Side-chain choices for a minibinder against a DUF5655 protein

How can a small protein cover a helical surface where greasy methionine, valine and leucine side chains lie among histidines, an asparagine and an arginine? It has to bury the nonpolar groups without stranding the polar ones away from water or a partner. This is the problem facing a 92-residue minibinder against a DUF5655 domain-containing protein from Burkholderiales.

Target sequence: MSPLYFLPNSISDPSFETYLHDTHRLMDYRDVKEQLLPKLIESIDAFSQHMHCRFTCTNRFEGQFPAIRIQSPVGFVPDVIHIKFPHRHESFVVKQAGQESKLQGMENLSNHLRVILMMGLAHWQPT

Starting binder: PLPPQEMVNYLTGMTSEEAKANMEEIMEILAEYSQEELEEMALLTLKLVEENPKDEELKRVALLVVAVSAKALPNQGDGGDVFYDVFVRIRQ

Folding the sequences together gives this model.
Amino acid sequence: MSPLYFLPNSISDPSFETYLHDTHRLMDYRDVKEQLLPKLIESIDAFSQHMHCRFTCTNRFEGQFPAIRIQSPVGFVPDVIHIKFPHRHESFVVKQAGQESKLQGMENLSNHLRVILMMGLAHWQPT
Amino acid sequence: PLPPQEMVNYLTGMTSEEAKANMEEIMEILAEYSQEELEEMALLTLKLVEENPKDEELKRVALLVVAVSAKALPNQGDGGDVFYDVFVRIRQ
């Protein structure tokens, strides 16, 4: 069984981590990056074996907020997902396909991401 | 609206291309059902796939039906996600 693999964040921005720390979002960020995302992808193990590519993530500012930018495998829709961390505890903004969803709480974030992954996998057209 | 079993039979009788072409209409139809009914439909869809394990087109349609059902719900509640669990089991 081969879990889907997120590549480590290869971009370090000192203002990014300082911002997360100063806004008390560092623990939420770590929970999403290290717990939530790997578990979601791992539960769809057969998907990674058929795609020949992986989700990758990088840290970015999207406007004034730090975000996790997720690049989807080739042929996956949406091709990019942003998880933004506004200045409120357990508040998230998910941007994909030109749409934004404001979410409160880790469980709501998890459910929202699950639906995005399910829709993407259901439409998946291997090349 | 059709009873859950009849709706499952109708939806899974489509090809995956037909289902994709009509996805917005299917979502509007599924939005008429309660969460309990959509969960029943997801389990019935899983059973159909398990009864026809070599039918790859059925698997493709089934994944679409379950994903659209999950998206059609305005609120999925906390905790376990029946649709996600069914989706993963169909794909295995």

Every structure and outcome here comes from computation, and none from an experiment. Each candidate makes one or more swaps in the current lead, the best binder so far, and is compared with it.

1. Q: Could F87K boost the binder's affinity for the target? A: No, it is predicted to reduce binding sharply. In the starting design, F87 on helix 5 rests against target M118 and L121. With lysine, no reliable bound arrangement emerges. The likely cost is replacing an aromatic ring with a charge on a nonpolar patch.

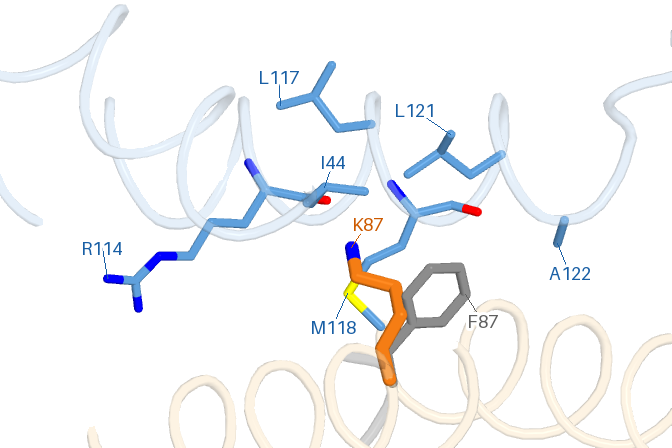
F87K laid onto the earlier pose near target M118 and L121, with the old side chain gray, the new one orange and target residues blue. These views use one predicted model apiece and draw its polar contacts as dashes; some don't hold up in repeat predictions, and the text doesn't count them.

2. Q: What happens to binding if we go with Y84V? A: Predicted binding gets weaker. Y84, on binder helix 5, hydrogen-bonds to target S43 and lies against R114 and M118. The valine candidate cannot be placed with confidence, but a short side chain with no hydroxyl presumably cannot do both jobs.

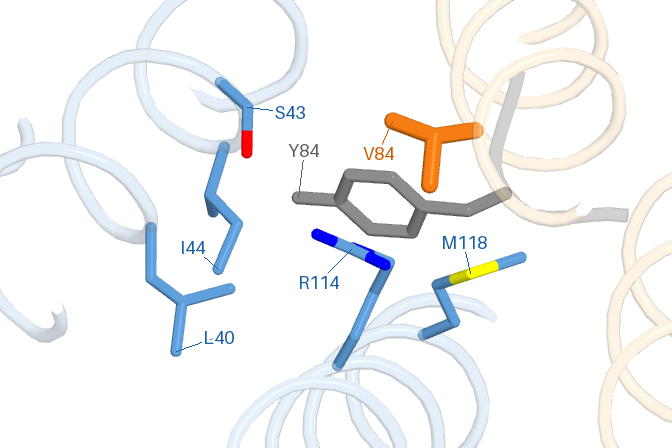
Y84V with target S43, R114 and M118.

3. Q: Would A67I hurt how this binder sticks to the target? A: Yes, it is predicted to hurt badly. The methyl of A67, on binder helix 4, sits against target M118 and M119. Isoleucine leaves the binding pose uncertain. It is nonpolar too, so its branched bulk is the probable trouble.

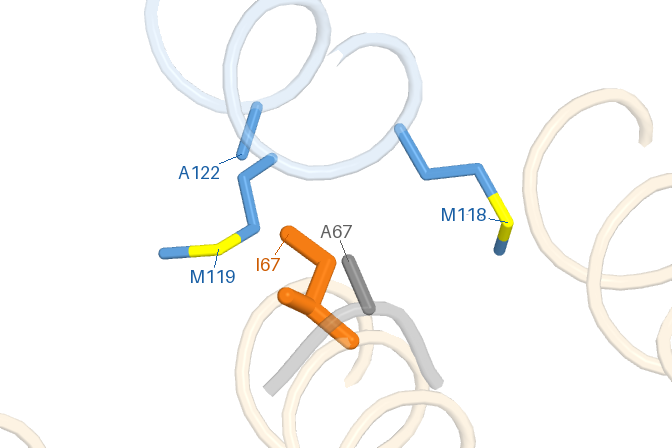
A67I with target M118, M119 and A122.

4. Q: Is A67M favourable or unfavourable for binding? A: Strongly unfavourable in the prediction, again with no dependable pose. Methionine is flexible and unbranched, yet it also fails beside target M118 and M119. Together, the two swaps suggest that there is room here only for a small side chain.

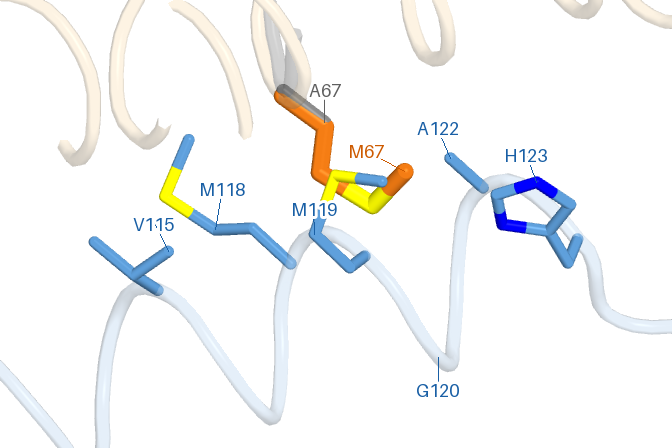
A67M laid onto the earlier pose, with target M118, M119 and A122.

5. Q: Could P74E strengthen the binder's hold on the target? A: Yes, a large gain is predicted. P74 on binder helix 4 has no consistent target contact, whereas glutamate hydrogen-bonds to target H112 and leans on H112 and V115. Elsewhere, binder G77 loses its backbone hydrogen bond to target N111, and binder D78 no longer sits near the like charge of target E107. The new contacts, reduced repulsion and removal of a helical proline may all contribute. This candidate becomes the current lead.

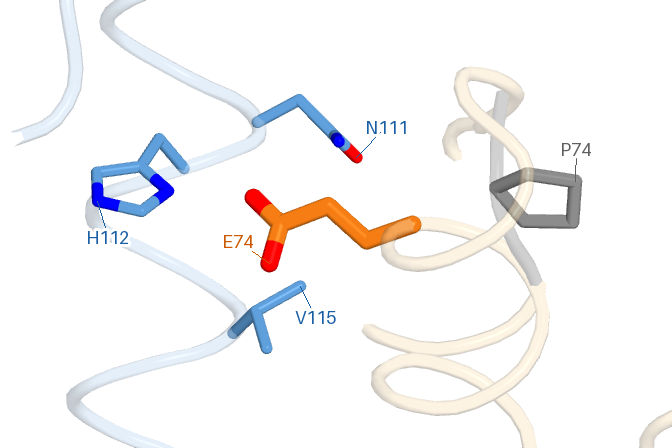
P74E with target N111, H112 and V115.

6. Q: What happens to binding with E74K? A: It is predicted to get much weaker. Lysine still hydrogen-bonds to target H112 and touches H112 and V115, so the contacts alone do not explain the drop. Charge may: a histidine that can take up a proton should suit a carboxylate better than a cation. The binder keeps E74.

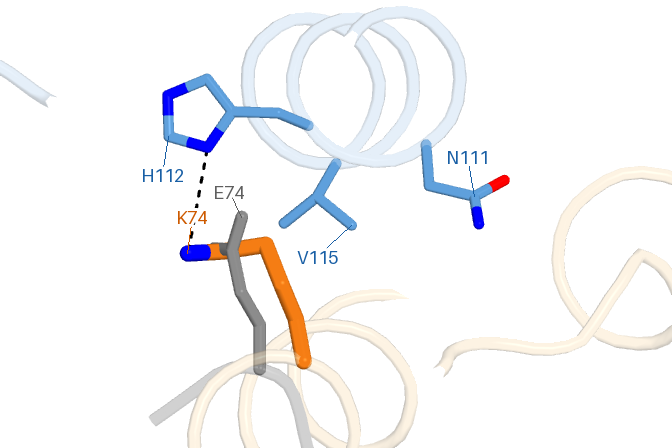
E74K with target N111, H112 and V115.

7. Q: Would L64F+G80K+Y84R hurt binding? A: Yes, a severe loss is predicted. In the current lead, L64 on helix 4 meets target A122 and H123, and loop residue G80 grazes target N111. Binder Y84 hydrogen-bonds to target S43 and the L40 backbone while lying against L40, R114 and M118. The candidate has no trustworthy pose. An arginine beside target R114 could be repelled, but no single swap can be blamed.

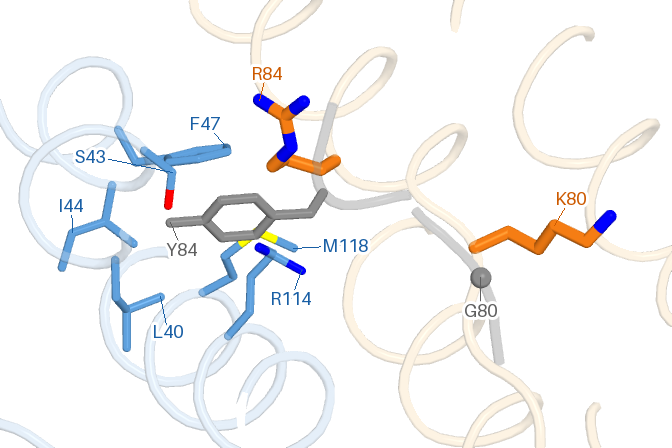
Y84R and G80K, with target L40, S43, R114 and M118.

8. Q: Is E37Q+G80V+R91K favourable or unfavourable? A: Neither; the prediction looks neutral. Binder position 37, on helix 3, has no lasting target contact either way. Valine at loop position 80 adds packing against target N111, R114 and V115, while lysine at 91 on helix 5 touches target F47 as arginine does. Extra contact need not bring a net gain, and these swaps are not carried forward.

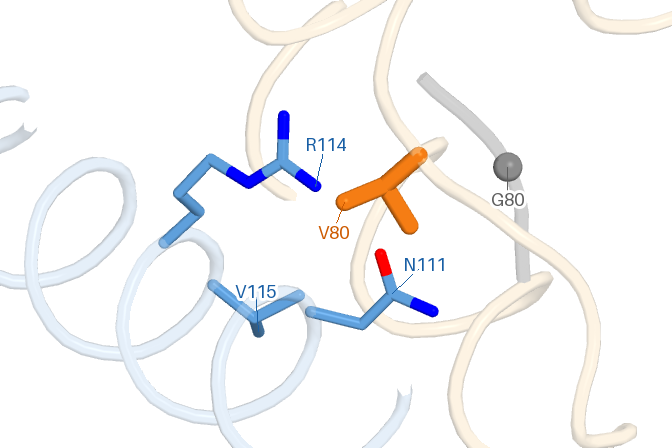
G80V with target N111, R114 and V115.

9. Q: Could K20H+V68F+Y84R boost affinity? A: No, computed binding falls steeply. In the current lead, K20 on helix 2 touches target H123, V68 on helix 4 touches target M119, and Y84 bridges target S43 and M118. The new arrangement is too uncertain to read. Both candidates containing Y84R fare badly, which casts suspicion on that swap without isolating it.

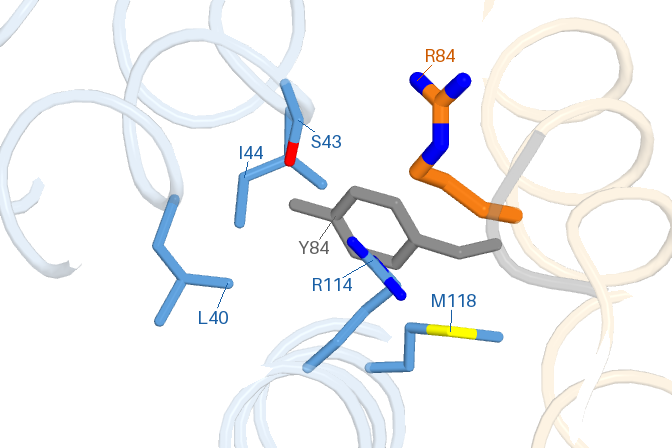
Y84R with target L40, S43, R114 and M118.

10. Q: What happens if we go with E74M? A: Modelled binding gets weaker. Methionine preserves the packing against target H112 and V115 but loses the hydrogen bond to H112. A new bond from binder K20 to the target H123 backbone does not make up the difference. Glutamate outranks proline, lysine and methionine here, consistent with a preference for a negatively charged hydrogen-bond acceptor.

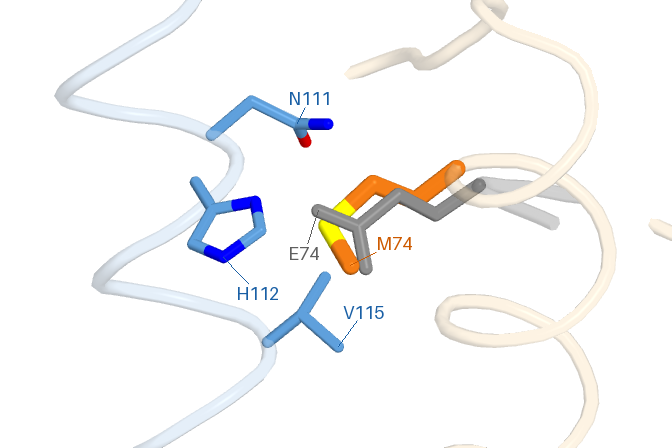
E74M with target N111, H112 and V115.

11. Q: Would V68Y+D78K+F83T hurt how the binder sticks? A: No, it is actually predicted to help. Tyrosine at 68 keeps valine's contact with target M119 and also reaches H123. Loop position 78 only brushes target N111 before and after, and F83T on helix 5 gives up most of its contact with target M118. Binder G80 gains a backbone hydrogen bond to target N111, while binder M23 leaves target H123. The ring's broader coverage is a plausible benefit, though the credit belongs to the set. All three swaps enter the current lead.

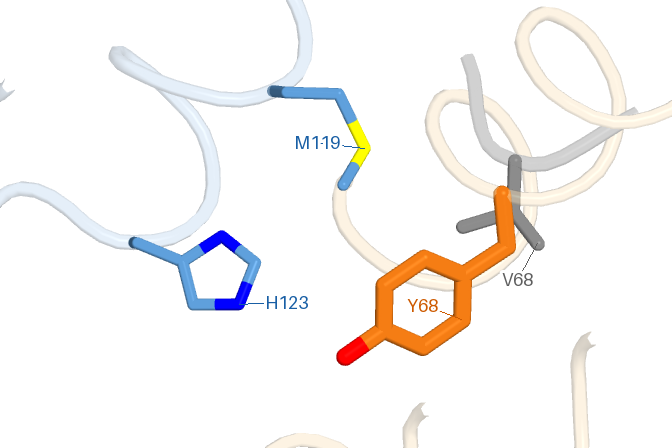
V68Y with target M119 and H123.

12. Q: Is Y84V favourable or unfavourable in this new background? A: Unfavourable, as predicted before. Binder Y84 now lies against target F47, R114 and M118, and valine keeps the latter two but misses F47. Since the tyrosine shows no hydrogen bond in this lead, its reach probably matters in its own right.

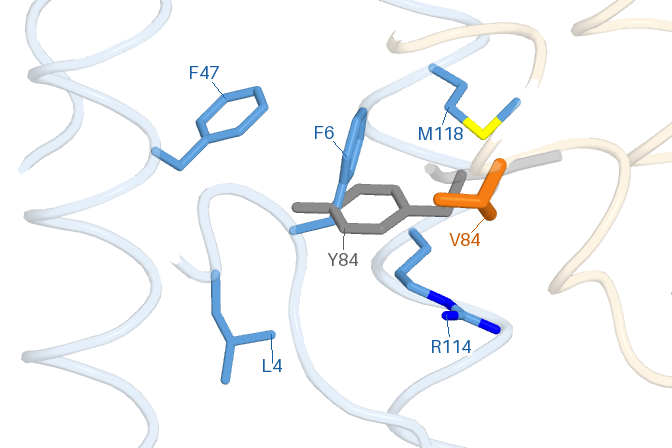
Y84V with target F47, R114 and M118.

13. Q: Could L64Q tighten binding? A: No, binding is expected to stay level. Glutamine meets target A122 and H123 as leucine does, suggesting that this spot tolerates polarity. On helix 5, binder F87 and R91 gain contact with target F47, while F87 loses its packing and R91 its hydrogen bond with target M51. Binder V88 also leaves target H50. The current lead retains L64.

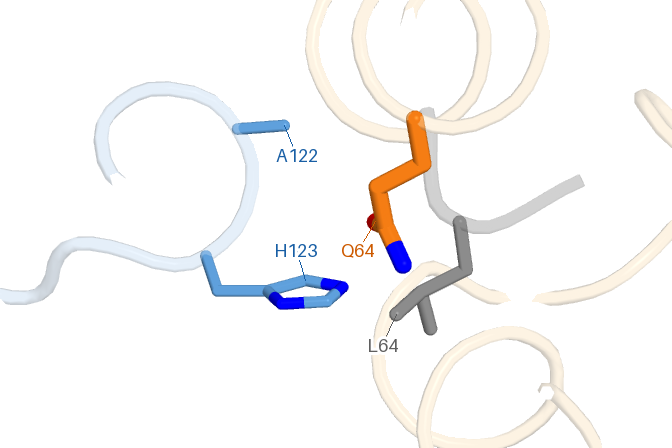
L64Q with target A122 and H123.

14. Q: What happens to binding with K20M? A: Very little; the prediction is roughly unchanged. Both side chains lie against target H123, so this contact probably relies on the length of the chain more than on its charge. The swap is not kept.

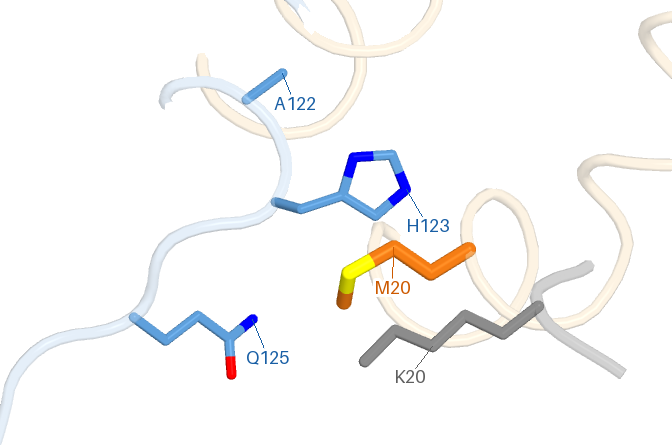
K20M with target A122, H123 and Q125.

15. Q: Would L63R+A67Q+A70V hurt binding? A: Yes, the predicted damage is large. All three sit on binder helix 4, where L63 skims target A122, A67 meets target M118 and M119, and A70 meets target M118. No convincing complex emerges after the swaps. Crowding at binder position 67 would fit the earlier results, although the other swaps may contribute.

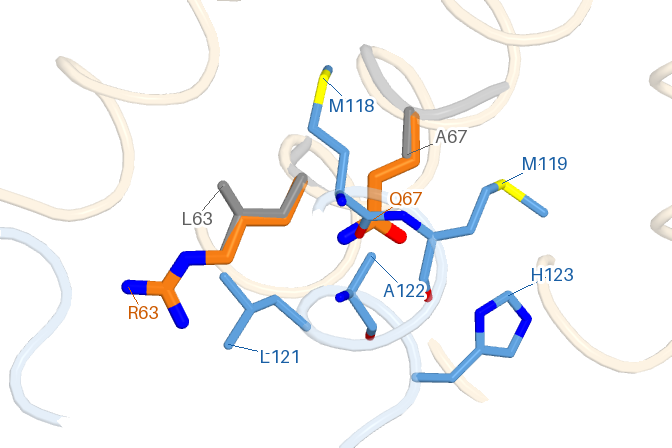
L63R and A67Q laid onto the earlier pose, with target M118, M119 and A122.

16. Q: Is N9E+D85K+V88Q favourable or unfavourable? A: Very unfavourable, by the prediction. Binder positions 9 (helix 1) and 85 (helix 5) make no steady contact before or after, but V88Q on helix 5 loses its packing against target H50 and M51. The pose shifts: binder L63 picks up target L121 and A122, and binder F87 picks up target L40. Meanwhile, binder D81 loses its salt bridge to target R114, and binder A70 and Y84 lose target M118 and F47, respectively. Removing a nonpolar anchor may start the shift, but the charge changes cannot be ruled out.

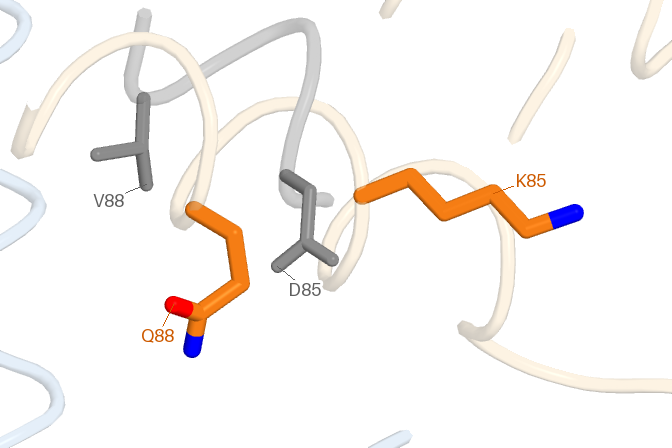
V88Q and D85K with the old binder laid onto the new pose, and no target residue close enough to draw.

The best design overall is candidate 11, which carries V68Y+P74E+D78K+F83T and is predicted to bind far better than the start.

Final binder: PLPPQEMVNYLTGMTSEEAKANMEEIMEILAEYSQEELEEMALLTLKLVEENPKDEELKRVALLVVAYSAKALENQGKGGDVTYDVFVRIRQ

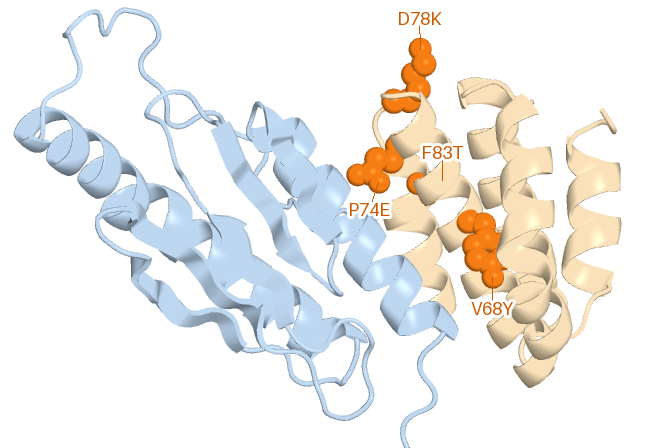
The final complex, with the target pale blue, the binder pale orange and the side chains that differ from the start as orange spheres.

The predictions favour a binder whose helices 4 and 5 cover the nonpolar stretch around target M118 and M119, with a small alanine at binder position 67 and aromatic rings at 84 and 87. Among the polar contacts, glutamate at 74 facing target H112 has the clearest support. Binder Y68 against target M119 and H123, binder V88 against target H50 and M51, and binder D81 paired with target R114 also belong to the favoured interface, though none is tested alone. Binder positions 20 and 64 are more forgiving, accepting methionine and glutamine respectively.

The predictions argue against bulk at binder position 67, lysine at 74 or 87, and shortening 84 to valine. With less certainty, they also disfavour arginine at 84 and glutamine at 88.